# Designing a minibinder against HypA

The target is the hydrogenase maturation factor HypA from Planctomycetota: MHEQSLIRALLRQVEQIRIENGGLAVVDIQVEIGPLAGVEPLLLESAYKVVSPEFRMRETHLVVNEVPLTAECPACGTIAVEQTRIVCPQCGQTEVTITAGDEMRLVSVTLQTADERDRPA

The starting design is a minibinder of 81 residues: MRETLRFTLRDDGGMPVSFRRERHPDGRRTLHIHANIRIEDLLRPEFQRRFRALLRAAYALFRAAGPPDDAVATFEFTLRR

Modelled complex:
């Protein structure tokens, strides 16, 4: 499954972040997904639930933020586009360049030490 | 009272990664890593080498910042390839 492969690859890199930062517990992972990223947000969330037990991330939350599709029109500058109709809404030009909303991004990772219940005696 | 230490690291390829350490009243310490990295880039070996170098430097600063009496500070560093 495409989303499971992406999540596994993402979590492999988050695990490296955890290791490089003293083995702290991962609390949150925030990602952004645009309409043209080729990734379905709900399927990604479902894949996360299937894959995350393979890692040391049992209490980790994946936060998926959907972002809009944006393009640059040679005549009109920065414009919003619909994923079903990639044209400039001001001038009708079809030769626009997507500038945002066509990718999945890792935005942030939050790590935390063990709480008081996990302190050594 | 919450204690915060902030720093931003970047490599000479322009990858800025920001780190913020918080100490919570219950004794937990939180490290926030803000990176805004394309997943495609995160999967490339050269990018991974650069990213790990930034993370190692960040962790060294995180440890060296030490005890809870740290004031909020922001640092920027550039790591060469």
């Amino acid at each position: 499954m495409h989303e499971q492969s992406l999540i596994r690859a993402l979590l492999r890199q988050v695990e490296q972040i955890r290791i490089e930062n003293g083995g702290l517990a991962v609390v949150d992972i925030q990602v952004e997904i645009g309409p043209l990223a080729g990734v379905e947000p709900l399927l990604l969330e479902s894949a996360y639930k299937v894959v995350s037990p393979e890692f040391r991330m049992r209490e980790t939350h994946l936060v998926v933020n959907e972002v809009p599709l944006t393009a640059e029109c040679p005549a009109c500058g920065t414009i919003a586009v619909e994923q079903t109709r990639i044209v400039c809404p001001q001038c009708g030009q079809t030769e626009v360049t997507i500038t945002a909303g066509d990718e999945m991004r890792l935005v942030s990772v939050t790590l935390q030490t063990a709480d008081e219940r996990d302190r050594p005696a | 009272m919450r204690e915060t230490l902030r720093f931003t690291l970047r490599d000479d390829g322009g990858m800025p990664v920001s780190f913020r350490r918080e100490r919570h009243p219950d004794g937990r310490r939180t490290l926030h890593i803000h990176a805004n990295i394309r997943i495609e880039d995160l999967l490339r070996p050269e990018f991974q080498r650069r990213f790990r170098a930034l993370l190692r430097a960040a962790y060294a600063l995180f440890r060296a910042a030490g005890p809870p009496d740290d004031a909020v500070a922001t640092f920027e560093f550039t790591l060469r390839r």

The site on HypA combines an extended, mostly β-strand segment from Glu103 to Thr113 with a neighbouring helix that carries Leu10, Gln13, Ile17, Glu20 and Asn21. The binder's strand 3 and the loop after it pair with the target strand through backbone hydrogen bonds, while its helices 1 and 2 lie against the target helix. Every structure and binding outcome here is a computed prediction, with nothing measured.

Each variant is made from the current lead, the best design so far, and compared with it. The starting design is the first lead.

## Strand 3 and its surroundings

What does Ile37→Phe do in the binder loop after strand 3? Predicted binding is essentially unchanged, and the edit is not kept. Both residues form a backbone hydrogen bond with target Leu106, and the phenylalanine also rests against that leucine. Binder Leu42 gains contact with target Leu10 while binder His34 loses target Ser108, so the gains and the loss may cancel.

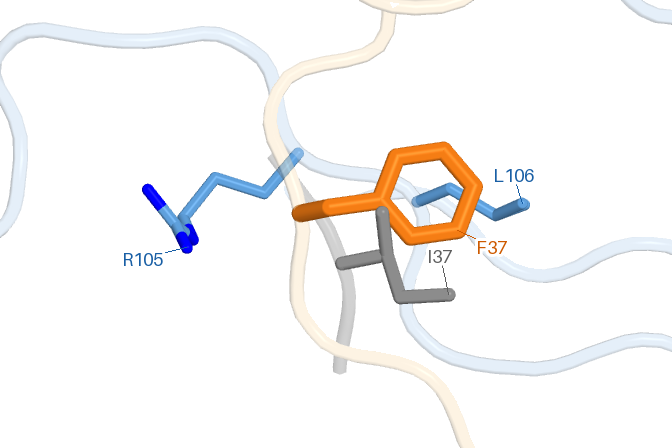
Binder Ile37→Phe near target Arg105 and Leu106, with the old side chain gray, the new one orange and target residues blue. Each close-up shows one of several predicted models, with close polar atoms joined by dashes; the text goes by what most predictions agree on, which may be fewer bonds.

How does Asp26→Leu fare, in the binder loop before strand 3? Predicted binding is reduced. The aspartate has no lasting contact with HypA, yet the variant cannot be placed reliably on the target. Contacts do not explain this, though aspartate often suits turns and may help shape the loop.

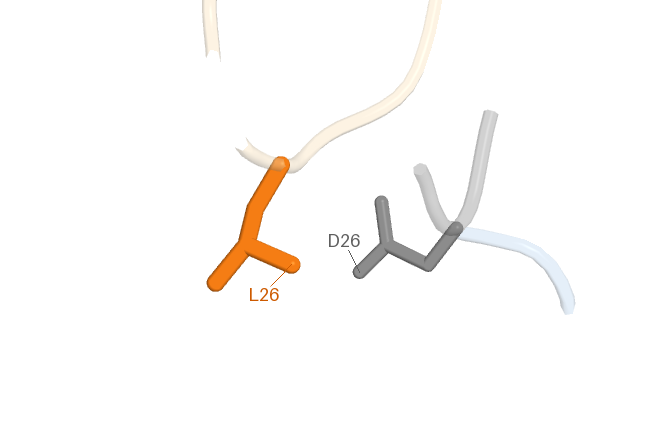
Binder Asp26→Leu, overlaid on the earlier design's pose, with no target residue near enough to draw.

What follows from Leu42→Lys in binder helix 1? The modelled interface deteriorates sharply. The leucine lies against target Gln13 and Leu106, whereas the lysine variant has no dependable bound arrangement. A likely reason is the cost of taking a charged group out of water and setting it beside a hydrophobic side chain.

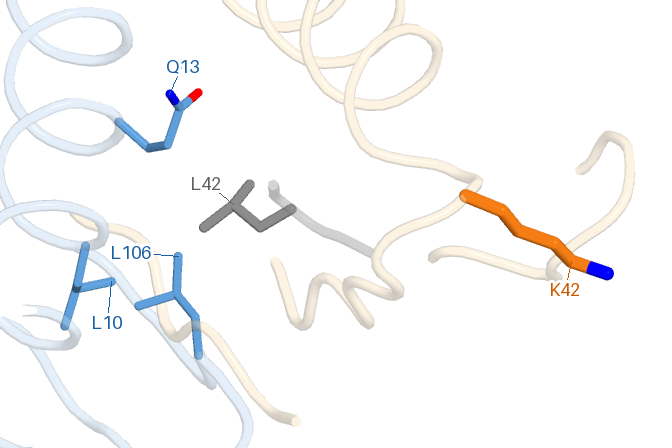
Binder Leu42→Lys, overlaid on the earlier design's pose, with target Leu10, Gln13 and Leu106.

Does Ile33→Val, in binder strand 3, make a difference? It is predicted to destabilize the complex. The isoleucine pairs its backbone with target Val109. Valine could do the same in principle, but the variant's placement becomes uncertain. The extra carbon of isoleucine may supply packing that steadies the strand.

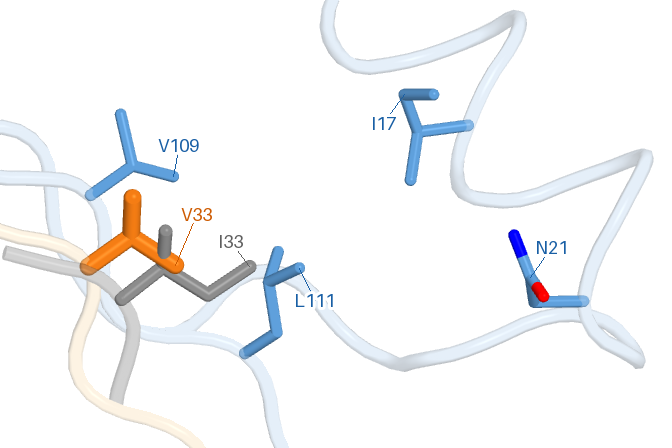
Binder Ile33→Val among target Ile17, Asn21, Val109 and Leu111.

What about Gly27→Asn, where binder strand 3 begins? This variant is far inferior by the score. The glycine only grazes target Thr113, and with asparagine no convincing complex emerges. Glycine reaches backbone angles that are harder for other residues, so the cause may lie in the binder's own geometry.

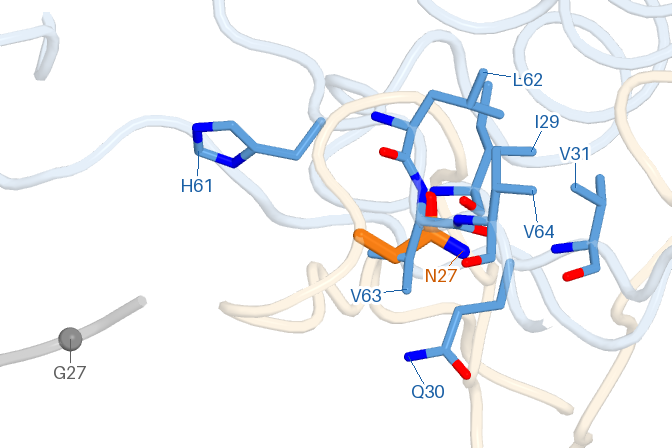
Binder Gly27→Asn, overlaid on the earlier design's pose, with target Ile29 to Val31 and His61 to Val64.

Back in the binder loop, how does Ile37→Trp compare with the current lead? Predicted binding is reduced. Isoleucine's backbone bond to target Leu106 gives way to an uncertain binding mode. Since phenylalanine is tolerated here, an aromatic ring is probably acceptable in itself, and the larger indole may simply exceed the available room.

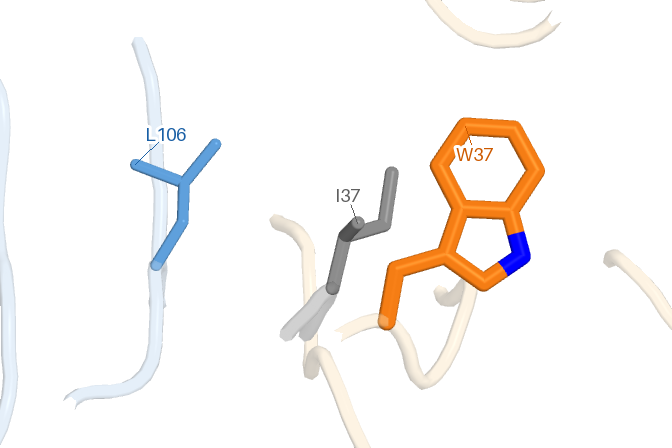
Binder Ile37→Trp beside target Leu106.

## The helices and the loop after strand 3

What happens with Phe51→Arg in binder helix 2? The edit is predicted to destabilize the complex severely. The phenylalanine covers target Ile17, a hydrophobic spot on the target helix, while the arginine variant finds no well-defined position. A charged group is probably a poor partner for that isoleucine and may also disturb the binder's core.

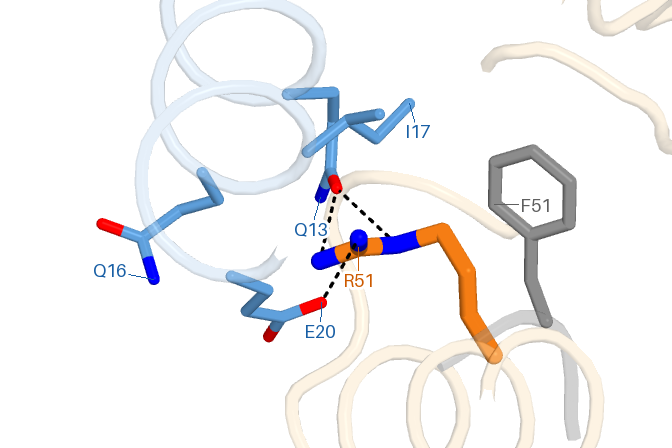
Binder Phe51→Arg facing target Gln13, Gln16, Ile17 and Glu20.

Farther along that binder helix, what does Tyr59→Val do? It leaves predicted binding about the same, so the current lead stays. Tyrosine leans on target Asn21 and Gly22, whereas valine makes no persistent target contact. Elsewhere, binder Asn36 gains packing against target Arg105. The tyrosine's contacts appear dispensable in this design.

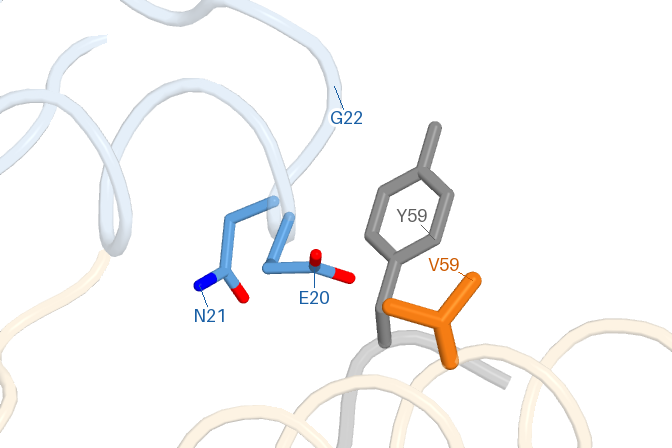
Binder Tyr59→Val near target Glu20, Asn21 and Gly22.

How does the complex respond to Asn36→Pro in the binder loop? Predicted binding is improved, and this variant becomes the current lead. Asparagine makes hydrogen bonds involving the backbone with target Arg105, Leu106 and Val107, which proline only brushes.

Contacts also shift along strand 3. Binder Thr30 now meets target Thr110 and Leu111, and binder Arg29 meets target Asp115. Hydrogen bonds from binder Arg28 to target Gln112 and from Arg29 to target Thr113 are lost, although Arg29 keeps its backbone pairing, and binder Leu31 stops packing against target Leu111. These exchanges do not clearly explain the gain. Proline restricts the backbone, so it may hold the loop in a shape suited to binding.

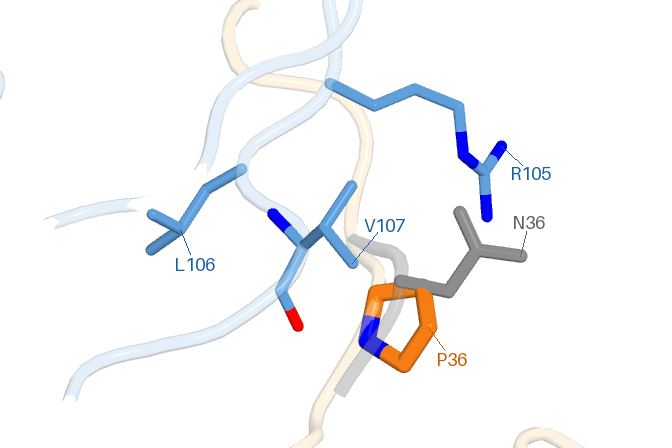
Binder Asn36→Pro alongside target Arg105, Leu106 and Val107.

With Pro36 carried forward, what is the effect of Ile39→Ala at the start of binder helix 1? The modelled interface deteriorates. Isoleucine nestles among target Leu10, Met104, Arg105 and Leu106, bridging helix and strand. Alanine retains only the backbone bond and packing with Met104. Binder Leu31 regains its packing against target Leu111, but that apparently cannot offset the lost hydrophobic bulk.

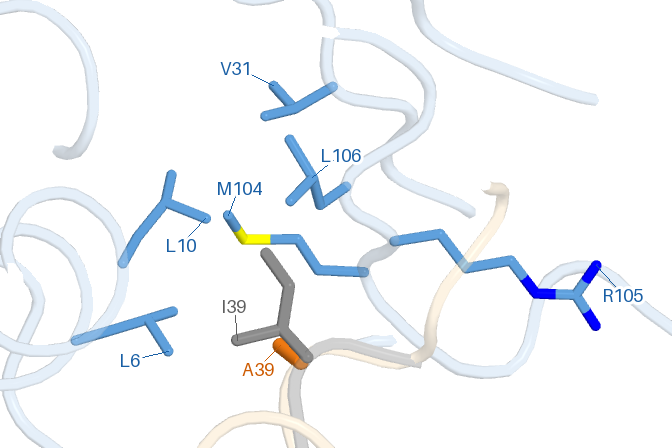
Binder Ile39→Ala among target Leu6, Leu10, Val31, Met104, Arg105 and Leu106.

What does Ala35→Tyr bring to the binder loop? Predicted binding is greatly reduced. Alanine bonds through its backbone to target Val107, and the tyrosine variant has no trustworthy fit. There may be too little space for a large ring where the backbones meet.

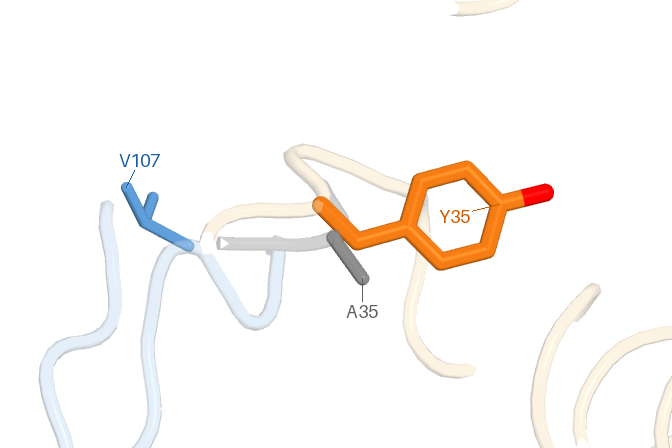
Binder Ala35→Tyr next to target Val107.

## The two ends of the interface

How does Arg29→Ile play out, early in binder strand 3? By the score it is far inferior to the current lead. Arginine pairs its backbone with target Thr113 and lies against target Asp115, but with isoleucine the binder's position is unresolved. Although isoleucine generally favors strands, a long, positive side chain probably suits this acidic neighbour better.

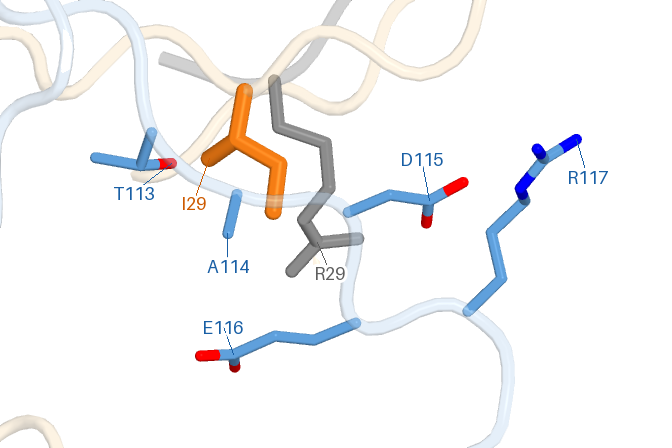
Binder Arg29→Ile, overlaid on the earlier design's pose, with target Thr113 to Arg117.

And Tyr59→Ile, in binder helix 2? The modelled interface deteriorates markedly. In the current lead, tyrosine touches target Asn21 and hydrogen-bonds to its backbone, while isoleucine contacts target Leu24 instead. Binder His32 and His34 gain packing with target Thr110 and Ser108, but binder Arg29, Thr30 and Ile33 lose theirs with target Asp115, Leu111 and Asn21, respectively.

Valine is tolerated here in the starting design, so losing the ring is not a sufficient explanation. Isoleucine may shift how the binder sits, or tyrosine may matter more once Pro36 is present. These variants cannot separate the two possibilities.

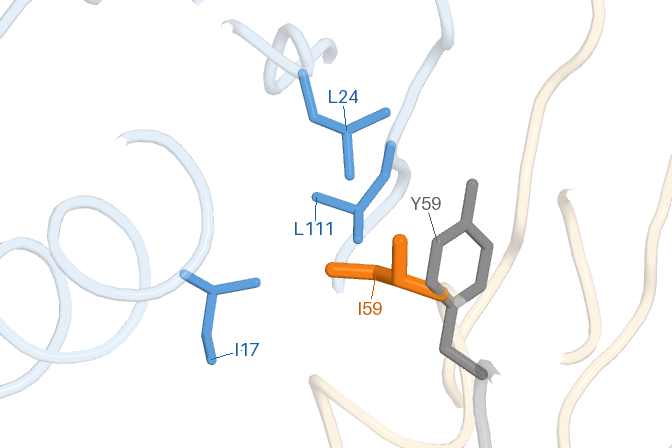
Binder Tyr59→Ile, with the old binder overlaid on the new pose, near target Ile17, Leu24 and Leu111.

What comes of Arg38→Lys, just before binder helix 1? Predicted binding is effectively unchanged, and the current lead keeps its arginine. That residue touches target Glu103 and forms a salt bridge with it. Lysine preserves the contact and the positive charge without the bridge, which suggests that the bridge itself contributes little.

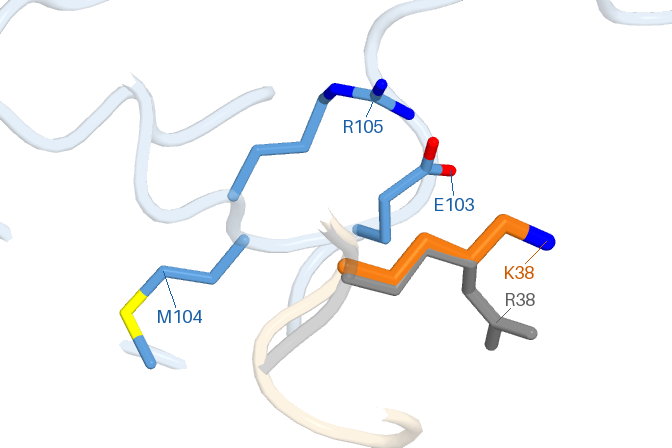
Binder Arg38→Lys near target Glu103, Met104 and Arg105.

One binder residue along, what does Ile39→Asn do? It is predicted to destabilize the complex strongly. Like alanine, asparagine keeps the backbone bond and packing with target Met104 but loses target Leu10, Arg105 and Leu106. Its larger penalty plausibly comes from putting a polar amide into a hydrophobic pocket that offers few hydrogen-bond partners.

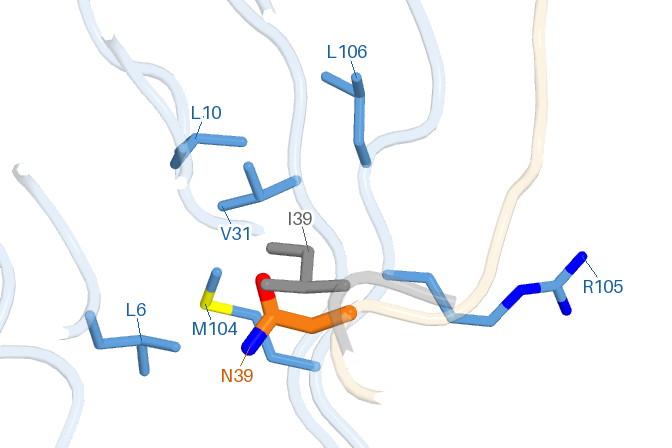
Binder Ile39→Asn among target Leu6, Leu10, Val31, Met104, Arg105 and Leu106.

How does Pro36→Phe fare in the binder loop? Predicted binding is reduced by a wide margin. Proline makes only glancing contact with target Arg105, Leu106 and Val107, yet the phenylalanine variant yields no reliable complex. Together with the asparagine comparison, this suggests that the position rewards backbone shape more than side-chain surface.

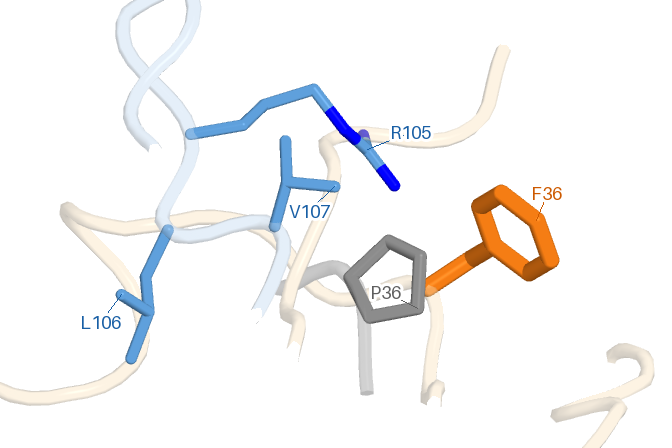
Binder Pro36→Phe, overlaid on the earlier design's pose, with target Arg105, Leu106 and Val107.

What is the result of Gln48→Ala in binder helix 2? The modelled interface improves, making this variant the current lead. Glutamine touches and hydrogen-bonds to target Gln13, which alanine hardly reaches. Binder Arg52 gains packing with target Ile17, and binder Pro67 gains a backbone hydrogen bond to target Arg117, although binder Arg21 now brings a like charge near Arg117. Binder Ile33, Leu42 and Leu43 lose contact with target Asn21, Gln13 and Ala9, respectively. Alanine is small and favors helices, so it may stabilize helix 2 or let it settle differently against the target.

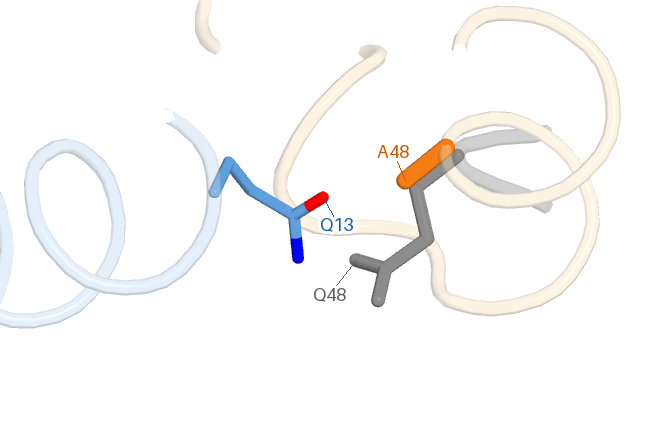
Binder Gln48→Ala opposite target Gln13.

## The whole interface

The best design overall carries Asn36→Pro + Gln48→Ala. It is far superior to the starting design by the score, and its interface is predicted with confidence.

Its sequence is: MRETLRFTLRDDGGMPVSFRRERHPDGRRTLHIHAPIRIEDLLRPEFARRFRALLRAAYALFRAAGPPDDAVATFEFTLRR

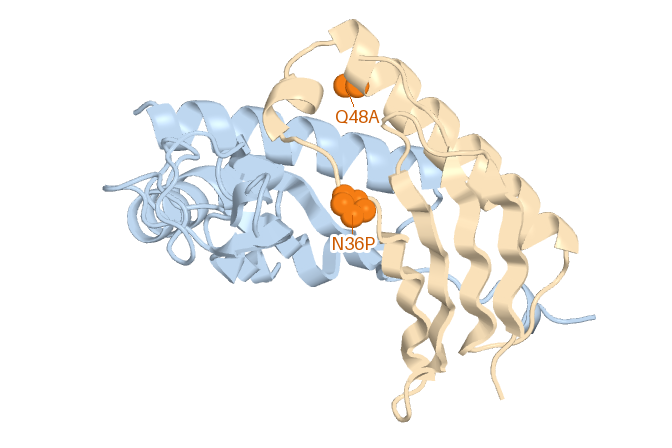
The final complex, with the target pale blue, the binder pale orange and the side chains changed by Asn36→Pro + Gln48→Ala as orange spheres.

## What HypA wants from a binder

The predictions favor a binder that pairs with the target strand. The backbones of binder Arg29, Leu31, Ile33, Ala35, Ile37 and Ile39 bond to target Thr113, Leu111, Val109, Val107, Leu106 and Met104, respectively. Side chains along this stretch still matter: the models prefer arginine at 29, isoleucine at 33, a small residue at 35 and proline at 36. Position 37 accepts isoleucine or phenylalanine, and position 38 accepts arginine or lysine.

They also favor substantial hydrophobic side chains at binder positions 39 and 42, against the patch around target Leu106, and phenylalanine over arginine at 51, near target Ile17. Alanine is preferred to glutamine at 48. Salt bridges border these contacts in the final model, joining binder Arg52 and Arg56 to target Glu20, and binder Arg23, Arg29, Arg63 and Asp69 to the target stretch from Asp115 to Asp118. Most of these are not tested individually.

The predictions argue against positive charge at binder positions 42 and 51, a small or polar residue at 39, aromatic bulk at 35 and 36, tryptophan at 37, and isoleucine at 29 or 59. They also favor keeping binder Asp26 and Gly27, which have little or no contact with HypA but may help position the strand that pairs with it.